# Mutating a minibinder against a putative pre-16S rRNA nuclease

The starting design is an 86-residue minibinder that rests helices 1 and 4 against its target, a putative pre-16S rRNA nuclease from Gammaproteobacteria.

Target: MYNKTLLCFDYGEKRIGVAVGQTVTSTATALQTVLVINKKPDWEAIKILIDEWKPDKFIVGHPFTLHGTRQKMTDAAERFSRQLKHRFKLPVDLIDEQLSSYEAQQELKSTRNLDPTSAKLILETWFRENTNFEHRQINNNKED

Starting design: MLRRLNIVFDQGEQFLARLPRRYRRDLRELARLRRDLVRGLRAGEDLGALRREFRRRKRRMERRADADVRAMLDAMEDMMDRIFSQ

Structure prediction before any mutation:
Amino acid sequence: MYNKTLLCFDYGEKRIGVAVGQTVTSTATALQTVLVINKKPDWEAIKILIDEWKPDKFIVGHPFTLHGTRQKMTDAAERFSRQLKHRFKLPVDLIDEQLSSYEAQQELKSTRNLDPTSAKLILETWFRENTNFEHRQINNNKED
Amino acid sequence: MLRRLNIVFDQGEQFLARLPRRYRRDLRELARLRRDLVRGLRAGEDLGALRREFRRRKRRMERRADADVRAMLDAMEDMMDRIFSQ
Repeated sequence: MYNKTLLCFDYGEKRIGVAVGQTVTSTATALQTVLVINKKPDWEAIKILIDEWKPDKFIVGHPFTLHGTRQKMTDAAERFSRQLKHRFKLPVDLIDEQLSSYEAQQELKSTRNLDPTSAKLILETWFRENTNFEHRQINNNKED
Repeated sequence: MLRRLNIVFDQGEQFLARLPRRYRRDLRELARLRRDLVRGLRAGEDLGALRREFRRRKRRMERRADADVRAMLDAMEDMMDRIFSQ
């Protein structure tokens, strides 16, 4: 059985968007927003999601500028991914993304509750980048 | 439970909807199975009975299925096992 269940996080300083997906079907579904208060994610809400879906792996958005350079949220996403791995002992993939209008996207997401939709889009990017890699990896690493 | 069941079926149906028209029979059968399981869940039927009904209909679909449909059905069963495990 080749299916893996994935939870994907769009980390932000006040809100985290969450989506769930399945590797065999390459499908992603927006779930909910998790709050961040005083730079502390709601880890209990995250644990509830993990208990509900029993994921095999986490995906976290890894935001860069349009020029591919680091920004403040790049470091924050990396720190969040390390916290996820430490707390729940599951692998975490970071998915590079380049944002054309980060501040406008933040305001639009807040106004329209689009945080889970953004996490869905990040997970769809992961599928596009990893479907061929996972297929090739399985064929090339059969001794692992 | 109902939301998670619907998400599992949404994902399977999205997969089939991306495939050519010859898979429309499989899509219709999946939609019928979804309706039957949702009705049973709302009526309070035993989760084990609902999982057994999924497996029975899965086996029926597999008799005519190609590898893609079989893989999708296996993934759905895995997801149901994960979300229905207590």

On binder helix 1, R3, R4, Q11 and R18 hydrogen-bond to the target's backbone, while I7 and F15 supply packing. On helix 4, M72, A75, M79 and I83 pack, and D78 and R82 make polar contacts. All structures here are modeled, so every effect on binding is a prediction rather than a measurement.

## R to L at position 3

Can leucine replace this helix 1 arginine?

The calculation disfavors it. Leucine cannot donate arginine's hydrogen bond to the backbone of target L31, and binder R4 also loses its bond to target E52.

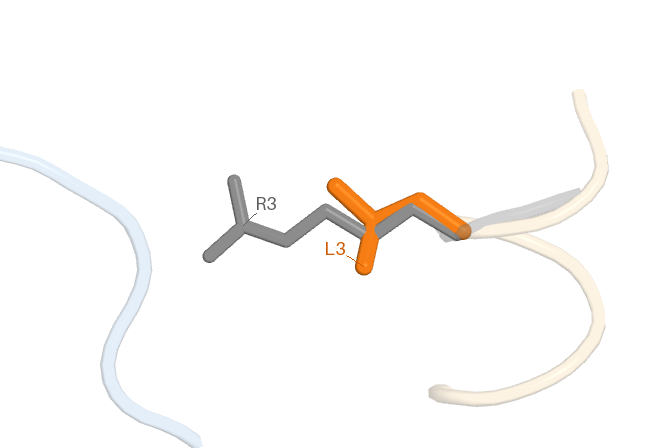
R to L at position 3, old side chain (gray) overlaid on new (orange), with no target residue (blue elsewhere) near enough to draw. Each close-up shows one of several predicted models, with close polar atoms joined by dashes; the text follows the consensus of the predictions, so the two can differ.

## A to F at position 75

What does a ring do here on helix 4?

This mutant is favored and becomes the working design. Phenylalanine keeps alanine's contacts with target N3 and V24 and also reaches target Q22, which may explain the gain. The pose shifts, and binder M79 moves from target Q22 to W53.

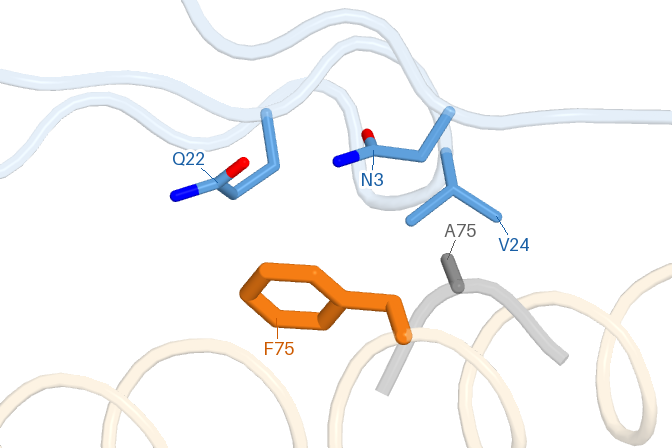
A to F at position 75, with target N3, Q22 and V24.

## D to E at position 66 and M to V at position 79

How does a longer loop acid fare alongside a shorter helix 4 side chain?

The calculation favors the pair, and both carry forward. Position 66 has no steady target contact before or after, and valine gives up methionine's packing on target W53. The contacts do not explain the gain, and neither mutation can be credited alone.

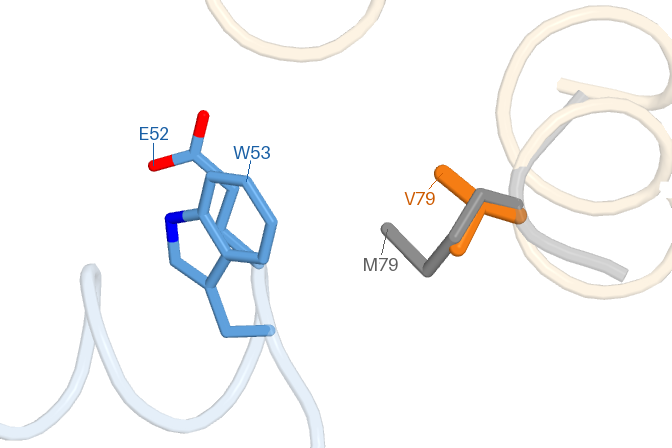
M to V at position 79, with target E52 and W53.

## M to E at position 72

What follows from adding a charge here on helix 4?

The mutant is strongly disfavored. Methionine only grazes target V24 and T25, yet with glutamate the binder cannot be placed reliably. A charge may be costly beside the target's nonpolar valine.

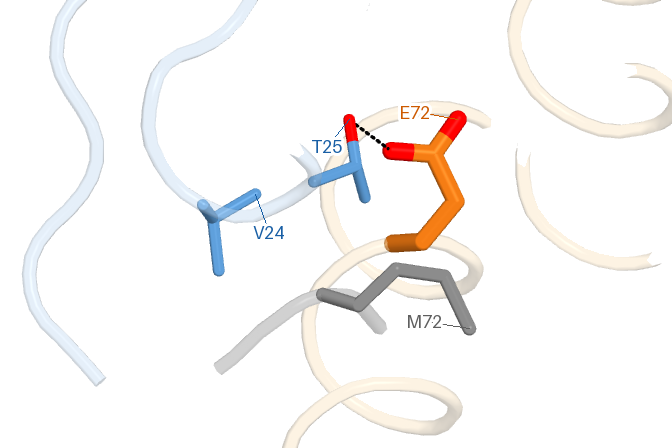
M to E at position 72, with target V24 and T25.

## R to A at position 3

What if this arginine is trimmed to a methyl group?

Alanine is disfavored by the calculation. In the current pose, arginine hydrogen-bonds to target Q32 and forms a salt bridge with target E52. Alanine does neither, suggesting, as leucine does, that the site needs a long polar side chain.

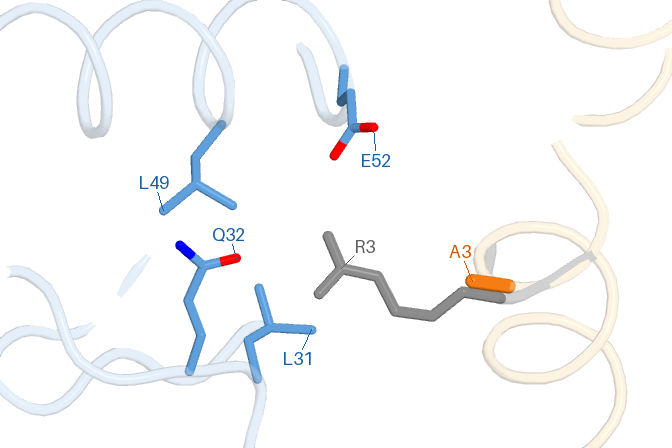
R to A at position 3, with target L31, Q32, L49 and E52.

## F to A at position 75

How does the original alanine compare, now that the binder has E66 and V79?

It is favored and joins the working design. Position 75 lets go of target Q22 and the pose shifts. Binder R3 trades target Q32 and E52 for L31, and binder Q11 regains its bond to the backbone of target V20. The ring's value apparently depends on its surroundings, perhaps on position 79, one turn away.

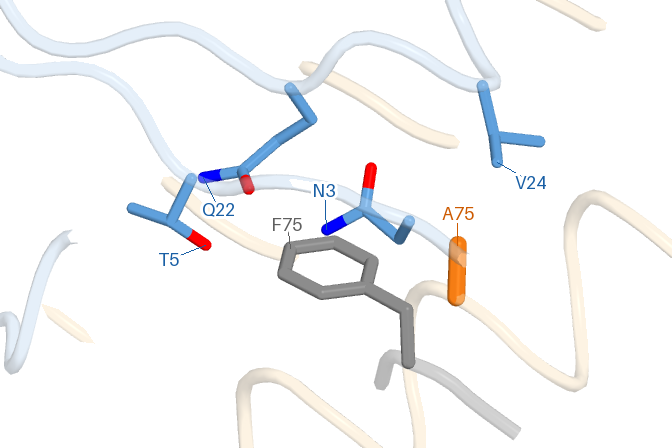
F to A at position 75, with target N3, T5, Q22 and V24.

## R to S at position 82

Can a small polar residue do this arginine's job?

The calculation strongly disfavors serine. Arginine bonds to the backbone of target K54 and pairs with the charge of target D56, whereas serine merely brushes target E52 and K54, probably for lack of reach. The pose shifts, and binder I83 leaves target W53.

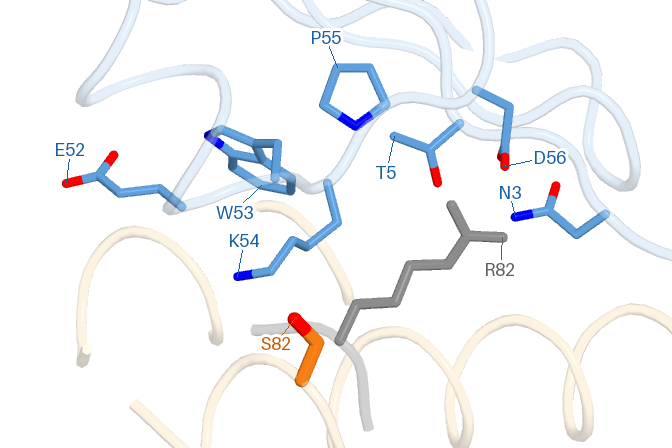
R to S at position 82, with target N3, T5 and E52 through D56.

## G to F at position 12

Does a large side chain in place of this helix 1 glycine matter?

The calculation is essentially indifferent, so glycine stays. Phenylalanine adds packing on target Q22, V24 and T25, but binder M72 loses target T25 and binder V79 loses target W53. The changes may cancel.

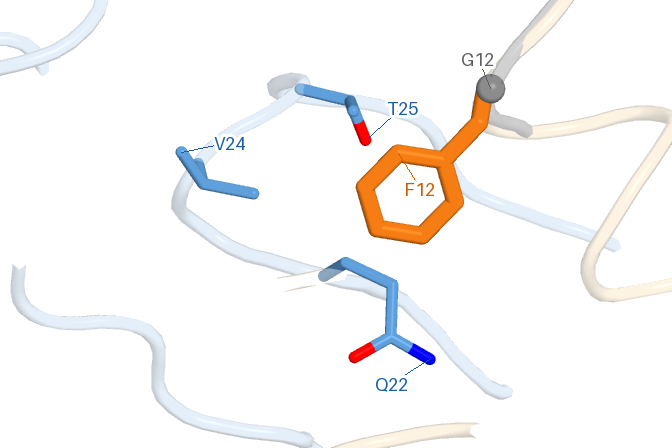
G to F at position 12, old binder overlaid on the new pose, with target Q22, V24 and T25.

## F to V at position 15

How does a smaller hydrophobic residue serve here?

Valine is disfavored. It still lies against target T25, but binder Q11 loses its bond to target V20, even as helix 4 gains contacts. Valine's smaller surface or lower helix propensity could be responsible.

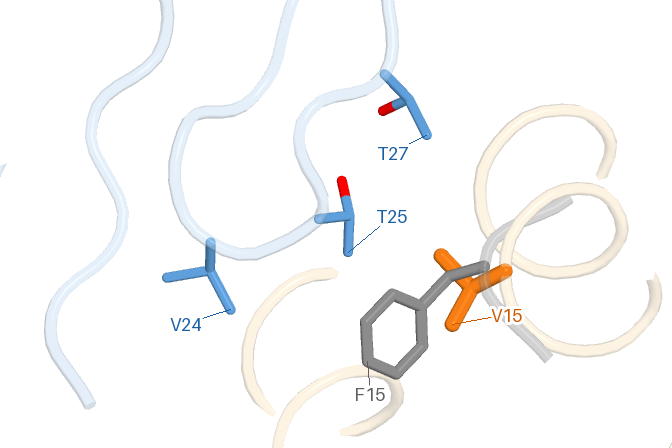
F to V at position 15, with target V24, T25 and T27.

## A to I at position 71 and Q to Y at position 86

What comes of enlarging both residues?

The result is about even, and neither is kept. Isoleucine packs against target V24, which alanine only skims, while tyrosine drops glutamine's bond to the backbone of target D51. Binder M72 and V79 also lose packing, possibly offsetting the new contact.

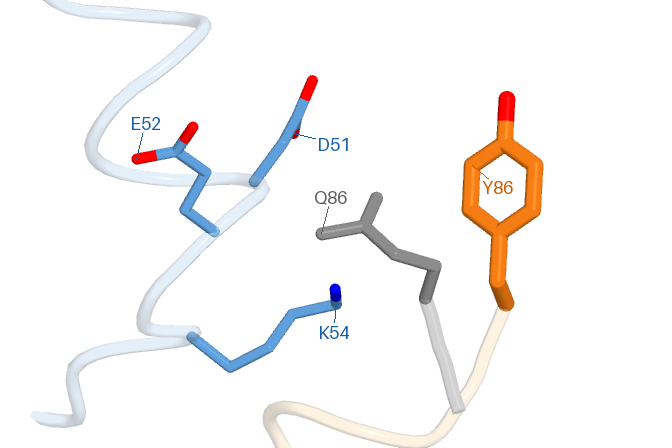
Q to Y at position 86, with target D51, E52 and K54.

## V to Y at position 8

How does helix 1 take an aromatic residue here?

Tyrosine is heavily disfavored by the calculation. It packs against target Q22 and W53, where valine hardly reaches the tryptophan. However, the pose shifts, separating binder R4 from the backbone of target E52 and binder A75 from target V24. The ring seems to act as a wedge.

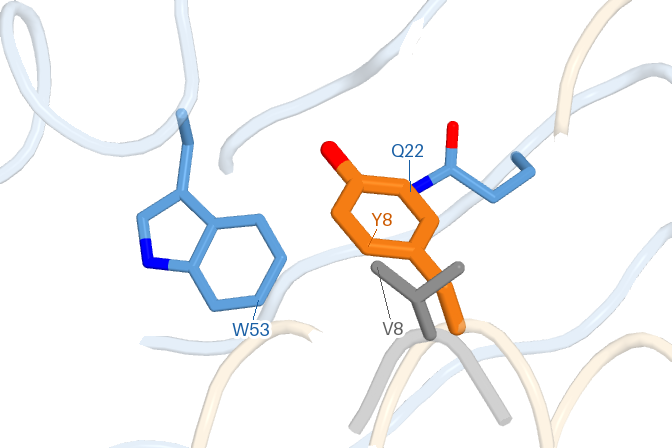
V to Y at position 8, with target Q22 and W53.

## I to Y at position 7 and Q to K at position 86

What do an interface tyrosine and a terminal lysine do together?

The pair is disfavored. Tyrosine keeps isoleucine's contacts with target T29 and W53, adds target V20 and bonds to target Q22. Yet binder R3 and R4 lose their bonds to the target backbone, as does position 86. Those losses may outweigh the gains, though either mutation could be responsible.

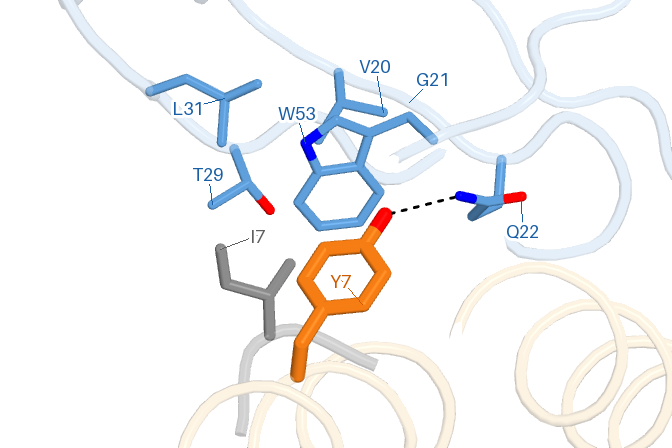
I to Y at position 7, with target V20, G21, Q22, T29, L31 and W53.

## A to L at position 75

How does a size between alanine and phenylalanine fare?

The calculation disfavors leucine by a wide margin. It exchanges target V24 for Q22, the pose shifts, binder V79 loses its packing, and binder Q11 loses target V20. As with phenylalanine, bulk here seems to unseat a binder carrying E66 and V79.

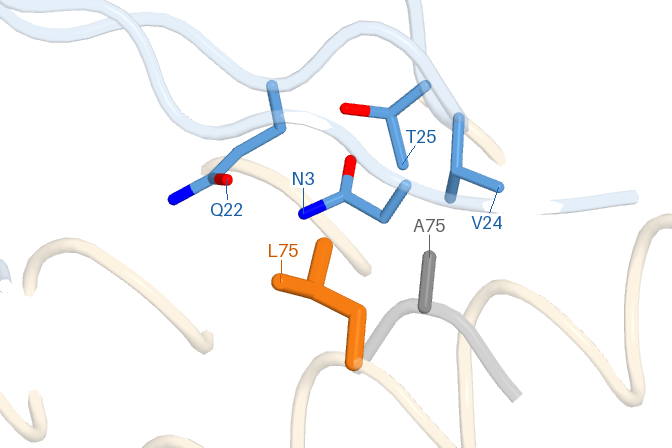
A to L at position 75, with target N3, Q22, V24 and T25.

## Q to L at position 86

What if only the last residue changes?

The calculation has no real preference, so glutamine remains. Leucine forfeits the bond to the backbone of target D51, suggesting that this bond from the chain's end contributes little.

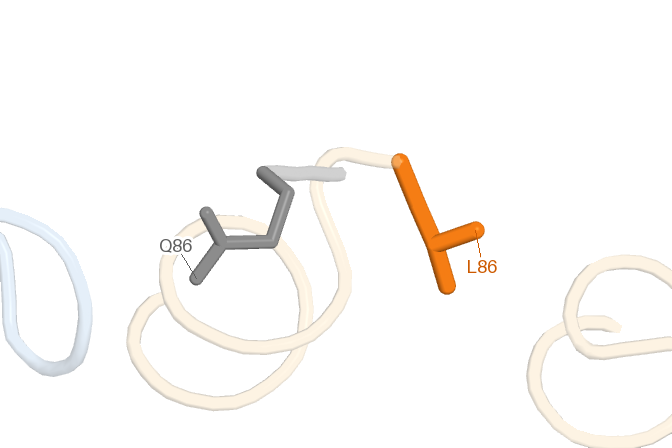
Q to L at position 86, old binder overlaid on the new pose, with no target residue near enough to draw.

## R to P at position 82

What does proline do late in helix 4?

It is disfavored. Arginine's links to target K54 and D56 vanish, and binder I83 again leaves target W53. Serine suffers similar losses, which points to the missing arginine more than to helix distortion.

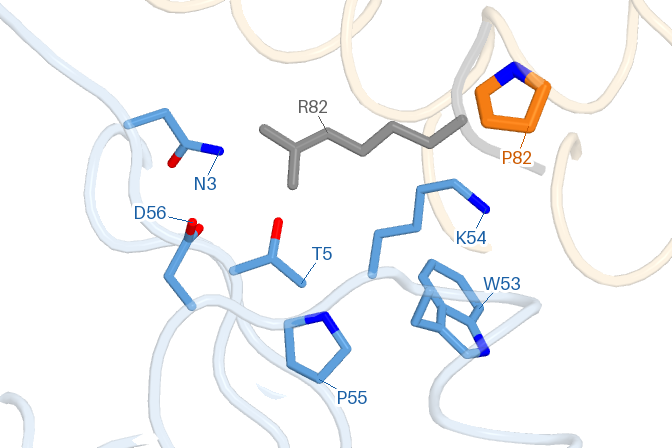
R to P at position 82, with target N3, T5 and W53 through D56.

## I to P at position 7

And proline early in helix 1?

This mutant is strongly disfavored. Proline retains target T29 and W53 and adds L31, but binder R3 and R4 lose their bonds to the target backbone. Lacking an amide hydrogen, proline may distort the turn that positions them.

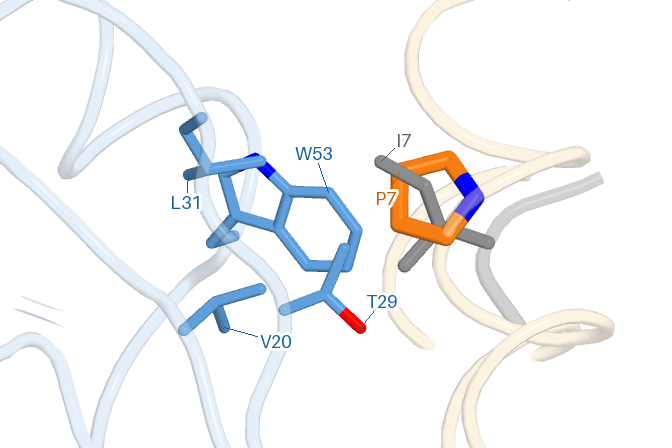
I to P at position 7, with target V20, T29, L31 and W53.

## The final design

The best design overall carries D to E at position 66 and M to V at position 79, and the calculation strongly favors it over the start.

Final design: MLRRLNIVFDQGEQFLARLPRRYRRDLRELARLRRDLVRGLRAGEDLGALRREFRRRKRRMERRAEADVRAMLDAMEDVMDRIFSQ

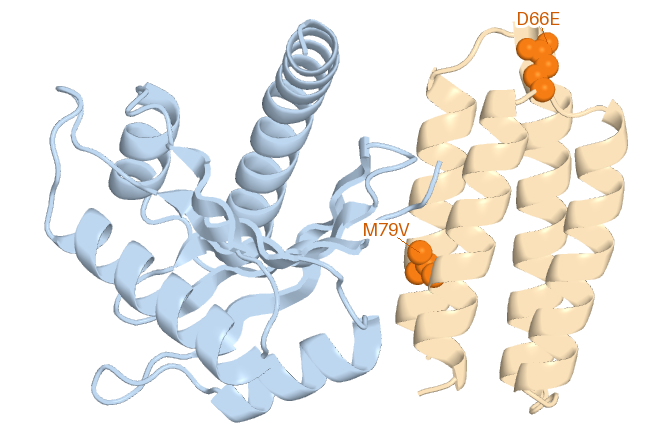
The final complex, with the target pale blue, the binder pale orange and the changed side chains as orange spheres.

## What this target wants

On binder helix 1, the predictions favor long polar side chains that reach the target's backbone: R3, R4, Q11 and R18, bonding to target L31, E52, V20 and T25 respectively. Of these, only R3 is tested by mutation. Hydrophobic packing comes from binder I7 on target T29 and W53, and binder F15 on target T25.

On helix 4, they favor methionine over glutamate at 72, a small residue at 75 alongside V79, and arginine at 82 to reach target K54 and D56. Nonpolar binder V79 and I83 rest on target W53 in the final model.

The predictions argue against proline at 7 or 82, tyrosine at 8, and shortening binder R3, F15 or R82. Extra bulk appears to offer little when it displaces the backbone hydrogen bonds and packing already in place.